Mutating a nanobody against ribosomal protein uL29

The target is uL29, a protein of the bacterial large ribosomal subunit. The site is a helical surface that mixes aromatic and aliphatic side chains with polar and positively charged ones. The binder is a 120-residue nanobody (VHH), and residues are numbered sequentially along each chain rather than by an antibody convention.

Target sequence: MKNYELREMDIAELKLQLQELNRTMFNLRYQKITNRLENNLRIRDVRREIARVNTIITEKTKSVERKA

Starting nanobody: QVQLQESGGGLVQAGGSLRLSCAASGRTSSLVLMAWFRQTPGKEREFVAAIDLDVGYTLYADSVKGRLTISRGNAKNTVSLQMNVLKPDDTAVYYCAADSEDSDRPLDYWGQGTQVTVSS

The predicted pose of the binder on its target:
């Protein structure tokens, strides 16, 4: 998902996206430990996506704190 | 870097229960998943259960669903395997394993194993 698409989401939507990514990551790691994972780059890609979503959540949280 | 130590194995009668524990020491902050495997002589190691150390998702082999429960401790350094309604087929050496976010290789860390023996 592109950064502009993530930045259009509110914090609640981003947290739901993060839950989906965490479940995907767990399934990929399970595939890795059972030798069923064909492409380790998928783990790297999901890790990067989790980091992007967390960064955007932090940015949006800081914006709310400044208004308060 | 990470050392794993199992405990809690032993001899139990069929239908009984055991609780295995695995303690991780060393650089445990990078651990993301811990798992239990088991092995009988002459066979390959068999996946038993896994738990995500951050979020707590669990997964079980079909052969143990409903009887075995994996759980994690307060920190990312301890997991347990509660084993109920044990069968002779559950007799094996049980290994704790861990995966780290810093490694592309599956399951870099393994314990020494603990023997579980289920008698008829």
């Amino acid at each position: 998902m592109k950064n502009y698409e993530l930045r259009e989401m509110d914090i609640a939507e981003l947290k739901l996206q993060l839950q989906e990514l965490n479940r995907t990551m767990f399934n990929l790691r399970y595939q890795k430990i059972t030798n069923r994972l064909e492409n380790n780059l998928r783990i790297r890609d999901v890790r990067r996506e989790i980091a992007r979503v967390n960064t955007i959540i932090t940015e949006k949280t800081k914006s709310v704190e400044r208004k308060a | 870097q990470v050392q794993l130590q199992e405990s809690g194995g032993g001899l139990v009668q069929a239908g009984g229960s055991l609780r295995l524990s695995c303690a991780a020491s060393g650089r445990t902050s990078s651990l993301v998943l811990m798992a239990w495997f088991r092995q009988t002589p002459g066979k390959e190691r068999e996946f038993v259960a896994a738990i995500d150390l951050d979020v707590g998702y669990t997964l079980y082999a079909d052969s143990v669903k409903g009887r075995l429960t994996i759980s994690r401790g307060n920190a990312k350094n301890t997991v347990s395997l509660q084993m109920n309604v044990l069968k002779p087929d559950d007799t094996a050496v049980y290994y704790c394993a861990a995966d780290s976010e810093d490694s592309d290789r599956p399951l870099d860390y393994w314990g020494q194993g603990t023997q579980v023996t289920v008698s008829s």

All structures and binding effects here come from computation, not from experiment. In the starting model, the binder's CDR1 lies against target Phe26, Arg29 and Ile33, its CDR2 covers Asn22, Arg23, Phe26 and Tyr30, and its CDR3 reaches Lys32 and Ile33. Both chains have a position 32 and a position 33, so watch which is meant. Each variant is built on and compared with the reference, meaning the best design so far.

1. T58S, in CDR2, is expected to make little difference. Binder Thr58 only grazes target Phe26, and serine does the same. The methyl group that is lost probably contributes little at the interface. The starting design remains the reference.

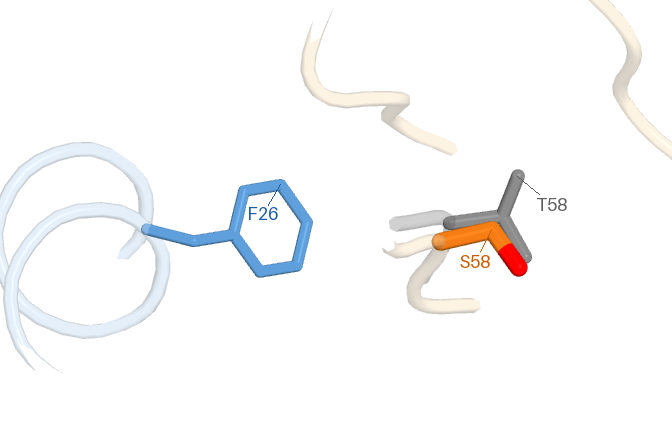
T58S beside target Phe26, with the old side chain in gray, the new one in orange and target residues in blue. Dashes in these pictures mark polar contacts in a single prediction; the text goes by what most predictions agree on, which may be fewer bonds.

2. Y57R, also in CDR2, is expected to hurt. Binder Tyr57 rests against target Asn22, Arg23 and Phe26, whereas the arginine variant cannot be placed reliably on the target. Giving up a broad nonpolar surface and putting a positive charge near Arg23 are both plausible causes. Tyrosine stays.

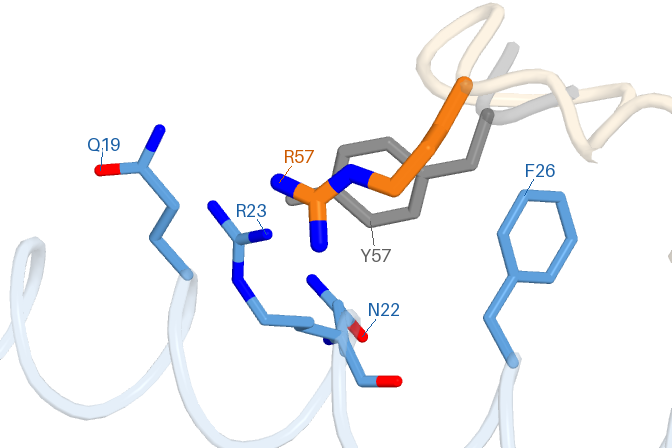
Y57R with target Gln19, Asn22, Arg23 and Phe26.

3. A35L, in CDR1, leaves predicted binding about where it is. Binder Ala35 only brushes target Ile33, while the longer leucine packs against it. That is a sensible hydrophobic pairing, yet the added contact brings no clear benefit, and the mutation is not kept.

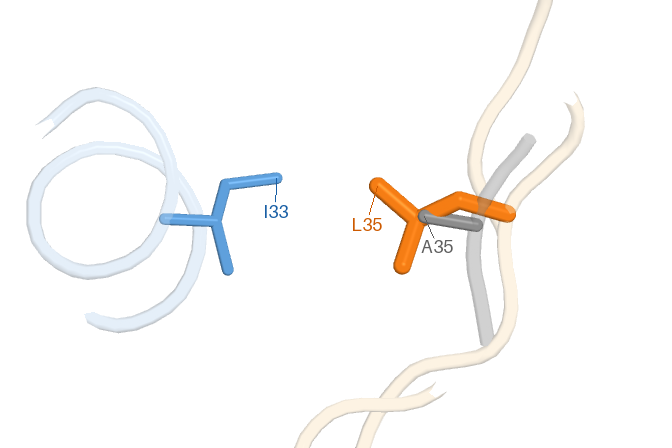
A35L next to target Ile33.

4. With D52H in CDR2, the mutation is expected to hurt. Binder Asp52 sits against target Phe26, and with histidine there is no dependable model of the complex. The ring may be too bulky here, or the aspartate may help shape the loop. The reference is unchanged.

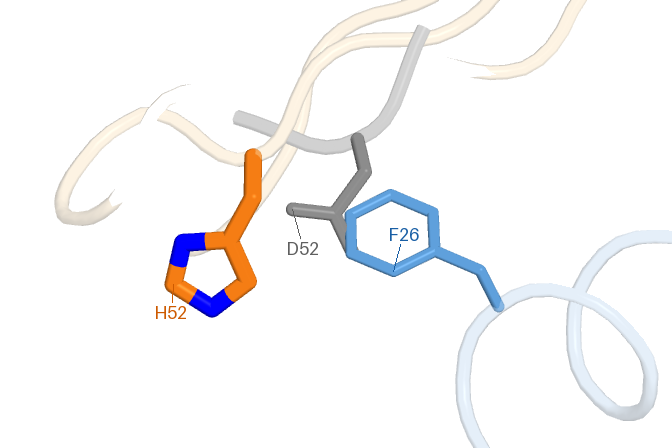
D52H next to target Phe26.

5. V32H, in CDR1, is expected to help. Both valine and histidine pack against target Arg29, so the partner is the same. A flat imidazole ring may lie better along an arginine side chain than a small branched group does, though the contacts do not establish that. This variant becomes the reference.

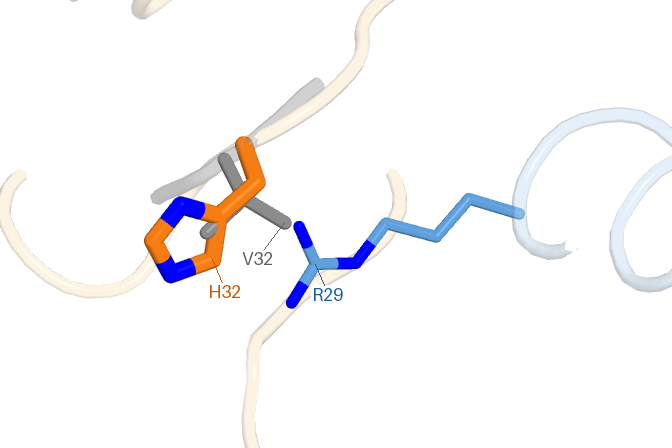
V32H next to target Arg29.

6. The CDR2 mutation L59K is expected to help. Binder Lys59 lies against target Phe26 and Tyr30, just as leucine does. Lysine can offer its methylene groups to aromatic rings, and its charged tip could reach solvent or interact with a ring face, which may account for the gain. Lys59 joins His32 in the reference.

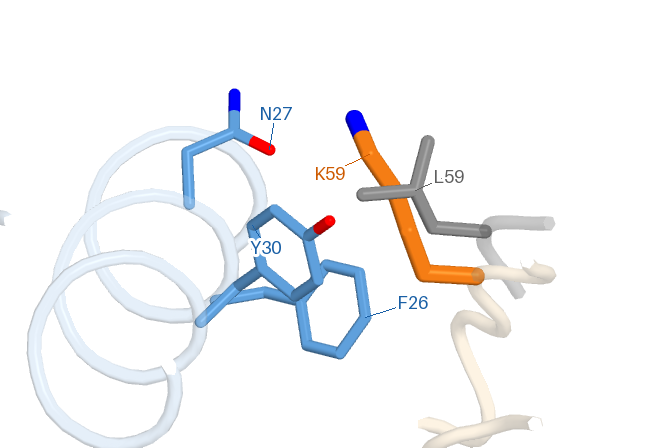
L59K with target Phe26, Asn27 and Tyr30.

7. Y57T is expected to hurt badly. Where binder Tyr57 spans target Asn22, Arg23 and Phe26, threonine leaves the complex without a trustworthy binding position. Threonine is uncharged, so repulsion cannot be the whole story at this site; it is probably too short and polar to cover the patch. It is discarded.

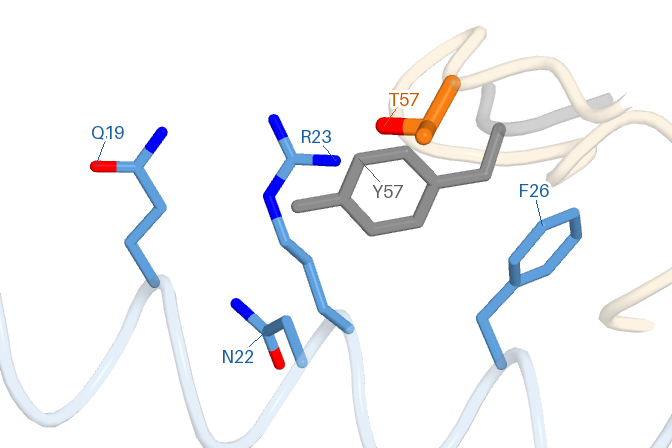
Y57T with target Gln19, Asn22, Arg23 and Phe26.

8. For Y57K, the expected harm is large. The tyrosine's packing on target Asn22, Arg23 and Phe26 again gives way to an uncertain placement of the binder. Lysine suits binder position 59, but here its charge would likely sit close to Arg23. The reference keeps Tyr57.

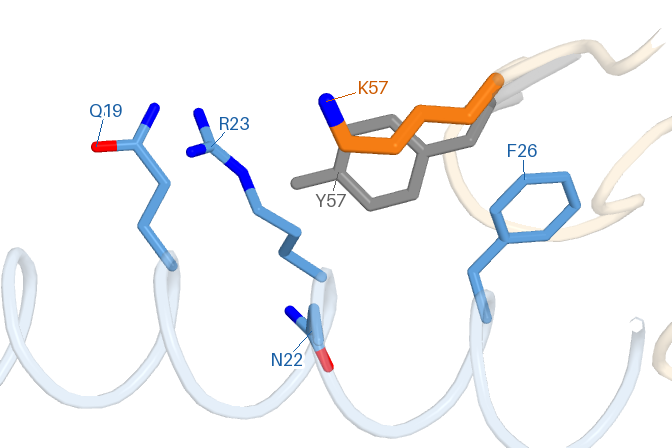
Y57K with target Gln19, Asn22, Arg23 and Phe26.

9. T58Y is expected neither to help nor to hurt. Even this much larger side chain only skims target Phe26, as threonine does. Elsewhere, binder Glu101 forms a salt bridge with target Arg29, without a net gain. Position 58 seems peripheral, and threonine is retained.

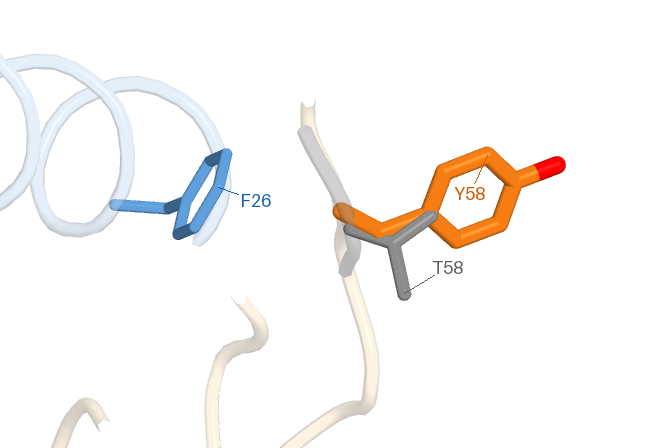
T58Y beside target Phe26.

10. Y57L is expected to bind about as well as the reference. Leucine keeps the packing on target Arg23 and Phe26 but loses Asn22, while binder Asp104 picks up target Asn40. This suggests that position 57 needs a sizeable, uncharged, largely hydrophobic side chain, and not necessarily a ring. With no advantage to leucine, tyrosine stays.

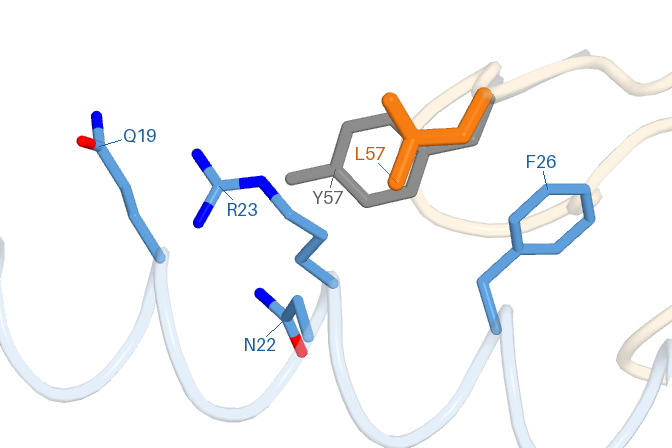
Y57L with target Gln19, Asn22, Arg23 and Phe26.

11. L33I, in CDR1, is expected to help. In the current reference, binder Leu33 contacts target Phe26, Arg29, Tyr30 and Ile33, and isoleucine keeps all but Tyr30. CDR3 gains contacts at the same time: binder Glu101 forms a salt bridge with target Arg29, binder Asp104 meets target Asn40, and binder Pro106 meets target Ile33. Moving the branch point at equal size may let the whole nanobody seat better. The mutation is carried forward.

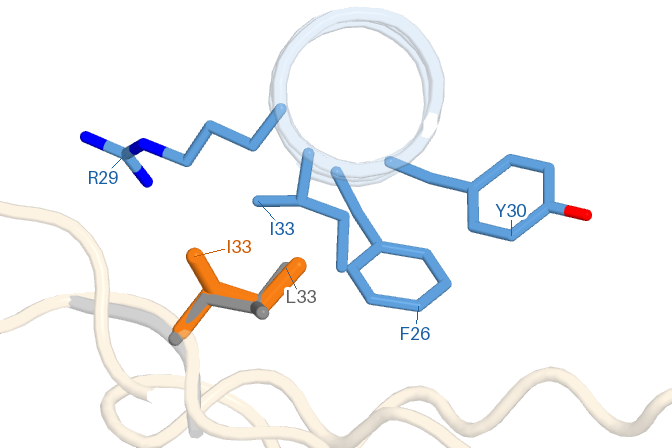
L33I with target Phe26, Arg29, Tyr30 and Ile33.

12. No real change is expected from S103T in CDR3. Binder Ser103 makes a backbone hydrogen bond to target Lys32, and threonine preserves it. A bond made through the backbone need not depend on an extra side-chain methyl group. Serine remains.

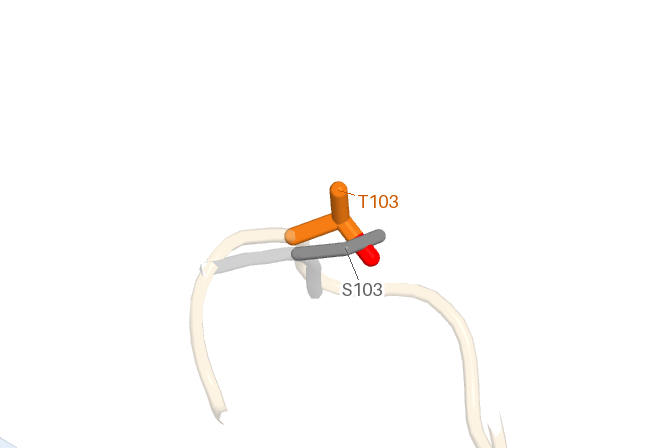
S103T, with no target residue near enough to be drawn.

13. V55F, in CDR2, is expected to help. Binder Val55 packs on target Asn22, and so does phenylalanine. The larger, flat ring probably covers more of the asparagine and the helix surface beneath it. Phe55 goes into the reference.

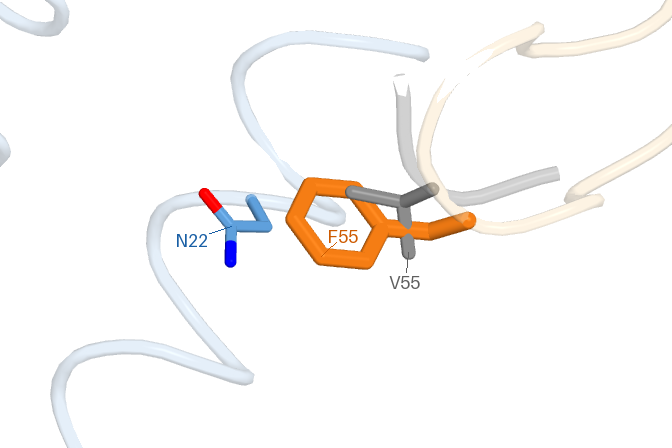
V55F next to target Asn22.

14. Making D99L in CDR3 is expected to help. Binder Asp99 packs on target Lys32 and Ile33 and forms a salt bridge with Lys32. Leucine gives up the bridge, keeps the packing and also reaches target Arg29. The surroundings shift too: target Ile33 trades binder Ile33 and Pro106 for binder Phe37 and Ala97, binder Glu101 packs on target Arg29, and binder Ser103 loses its backbone bond to target Lys32. Hydrophobic contact with the isoleucine and the aliphatic stems of the basic residues appears to be worth more than the charge pair. This is the new reference.

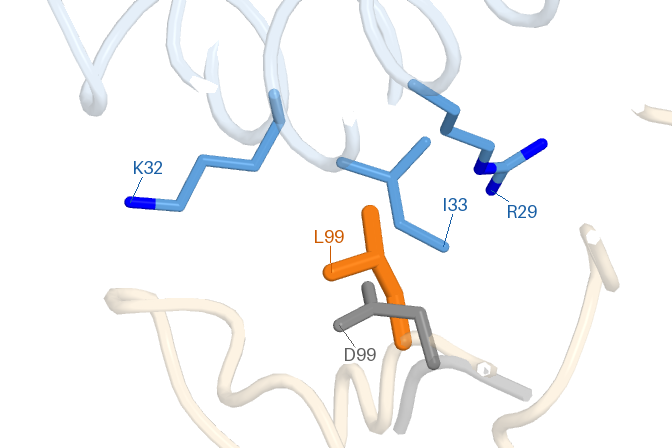
D99L with target Arg29, Lys32 and Ile33.

15. Binder mutation I33V is expected to hurt. In this reference, binder Ile33 packs on target Phe26, Arg29 and Tyr30, and valine, one carbon smaller, no longer reaches Tyr30. Taken with the leucine comparison, this suggests that both size and branching matter, rather than that one contact alone. Isoleucine is kept.

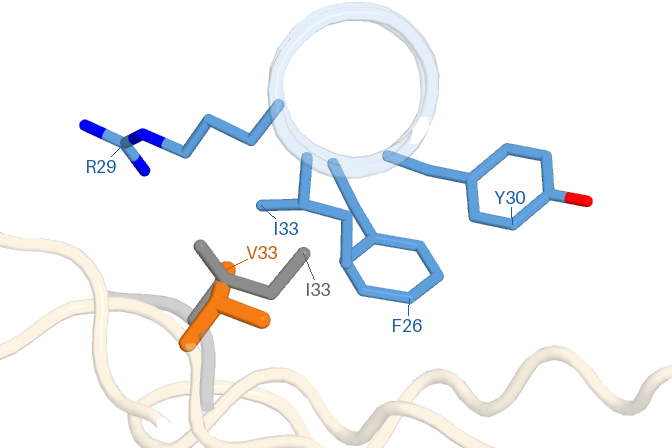
I33V with target Phe26, Arg29, Tyr30 and Ile33.

16. F55Y is expected to be roughly neutral. Tyrosine packs on target Asn22 as phenylalanine does and adds a hydrogen bond to it. The bond may merely replace ones that both groups would make with water, so the ring is likely what counts. The reference keeps Phe55.

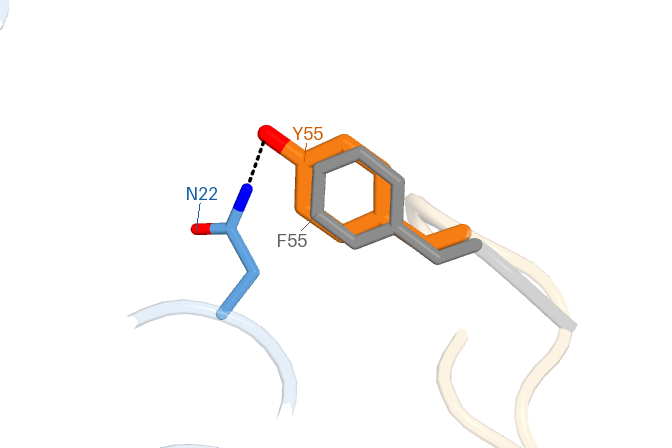
F55Y next to target Asn22.

17. A98L, in CDR3, is expected to hurt a great deal. Binder Ala98 is only just in touch with target Ile33, and leucine makes no consistent contact with the target. Binder Phe37 and Ala97 lose target Ile33, and binder Asp104 loses target Arg44. The extra bulk probably distorts the base of the loop, so alanine stays.

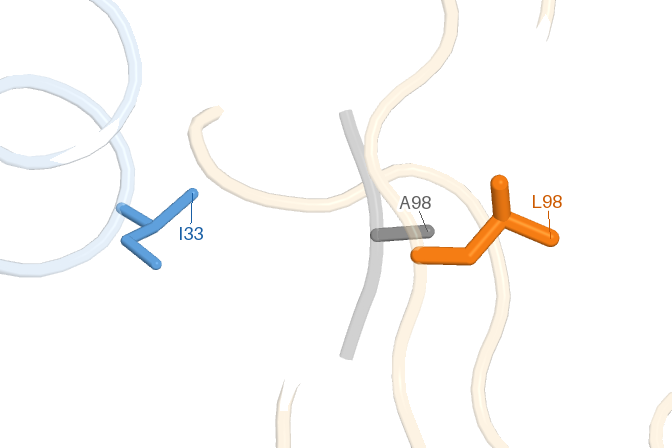
A98L near target Ile33.

18. Substantial harm is expected from E101L in CDR3. By now, binder Glu101 packs on target Arg29 and forms salt bridges with Arg29 and Arg47. Leucine only grazes those arginines and target Ile43. The binder's Ala97, Asp104 and Pro106 also lose their contacts with target Ile33, Arg44 and Ile43, respectively. The glutamate seems to anchor the loop between the positive charges, and it is retained.

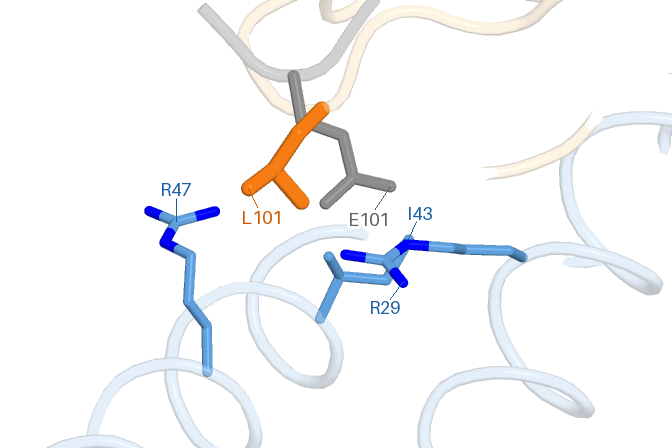
E101L with target Arg29, Ile43 and Arg47.

19. S103V is expected to have little effect. With its earlier backbone bond gone, binder Ser103 has only a glancing contact with target Arg47, and valine has no lasting contact at all. As with threonine, the side chain appears to matter little, and the reference stands.

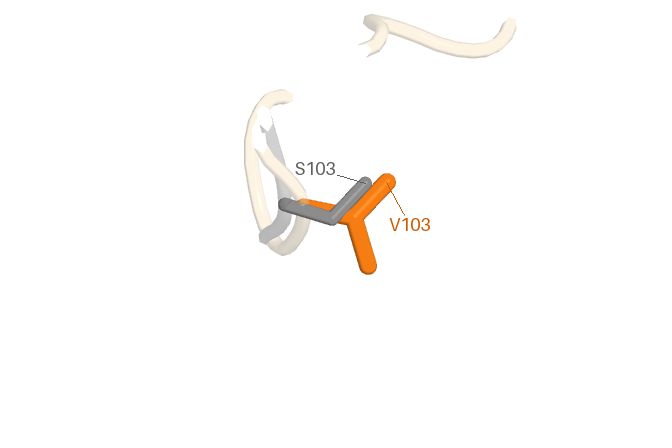
S103V, with no target residue close enough to be shown.

The best design overall is variant 14, which carries V32H, L33I, V55F, L59K and D99L. It is predicted to bind far better than the starting nanobody, and its interface is modelled with confidence.

Final sequence: QVQLQESGGGLVQAGGSLRLSCAASGRTSSLHIMAWFRQTPGKEREFVAAIDLDFGYTKYADSVKGRLTISRGNAKNTVSLQMNVLKPDDTAVYYCAALSEDSDRPLDYWGQGTQVTVSS

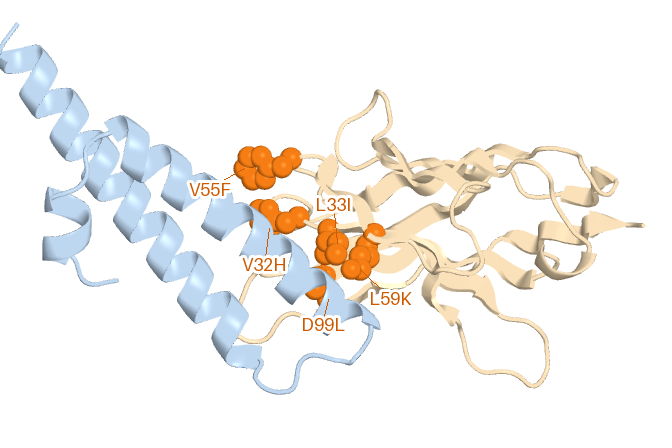
The whole final complex, with the target in pale blue, the binder in pale orange and the side chains that differ from the start as orange spheres.

So what does this target want? Around target Asn22, Arg23, Phe26 and Tyr30, the predictions favor close packing from CDR2: an aromatic ring at binder position 55, tyrosine or leucine at 57, lysine at 59 and the original aspartate at 52. Framework Phe47 of the binder adds contact with target Tyr30 and Thr34. In CDR1, they favor histidine at 32 against target Arg29, and isoleucine at 33 over either leucine or valine.

In CDR3, the predictions favor leucine at binder position 99, against target Arg29, Lys32 and Ile33, with binder Phe37 and Ala97 also packing on that isoleucine. Negative charge is favored at binder position 101, where glutamate bridges target Arg29 and Arg47, and binder Asp104 also pairs with Arg47 in the final model. An acid near a basic residue therefore has to be judged case by case, since leucine is expected to help at 99 and hurt badly at 101.

The predictions argue against a positive or small polar side chain at binder position 57, histidine at 52, a shorter side chain at 33, added bulk at 98 and removal of the charge at 101. The mutations tried at binder positions 35, 58 and 103 are expected to make little difference.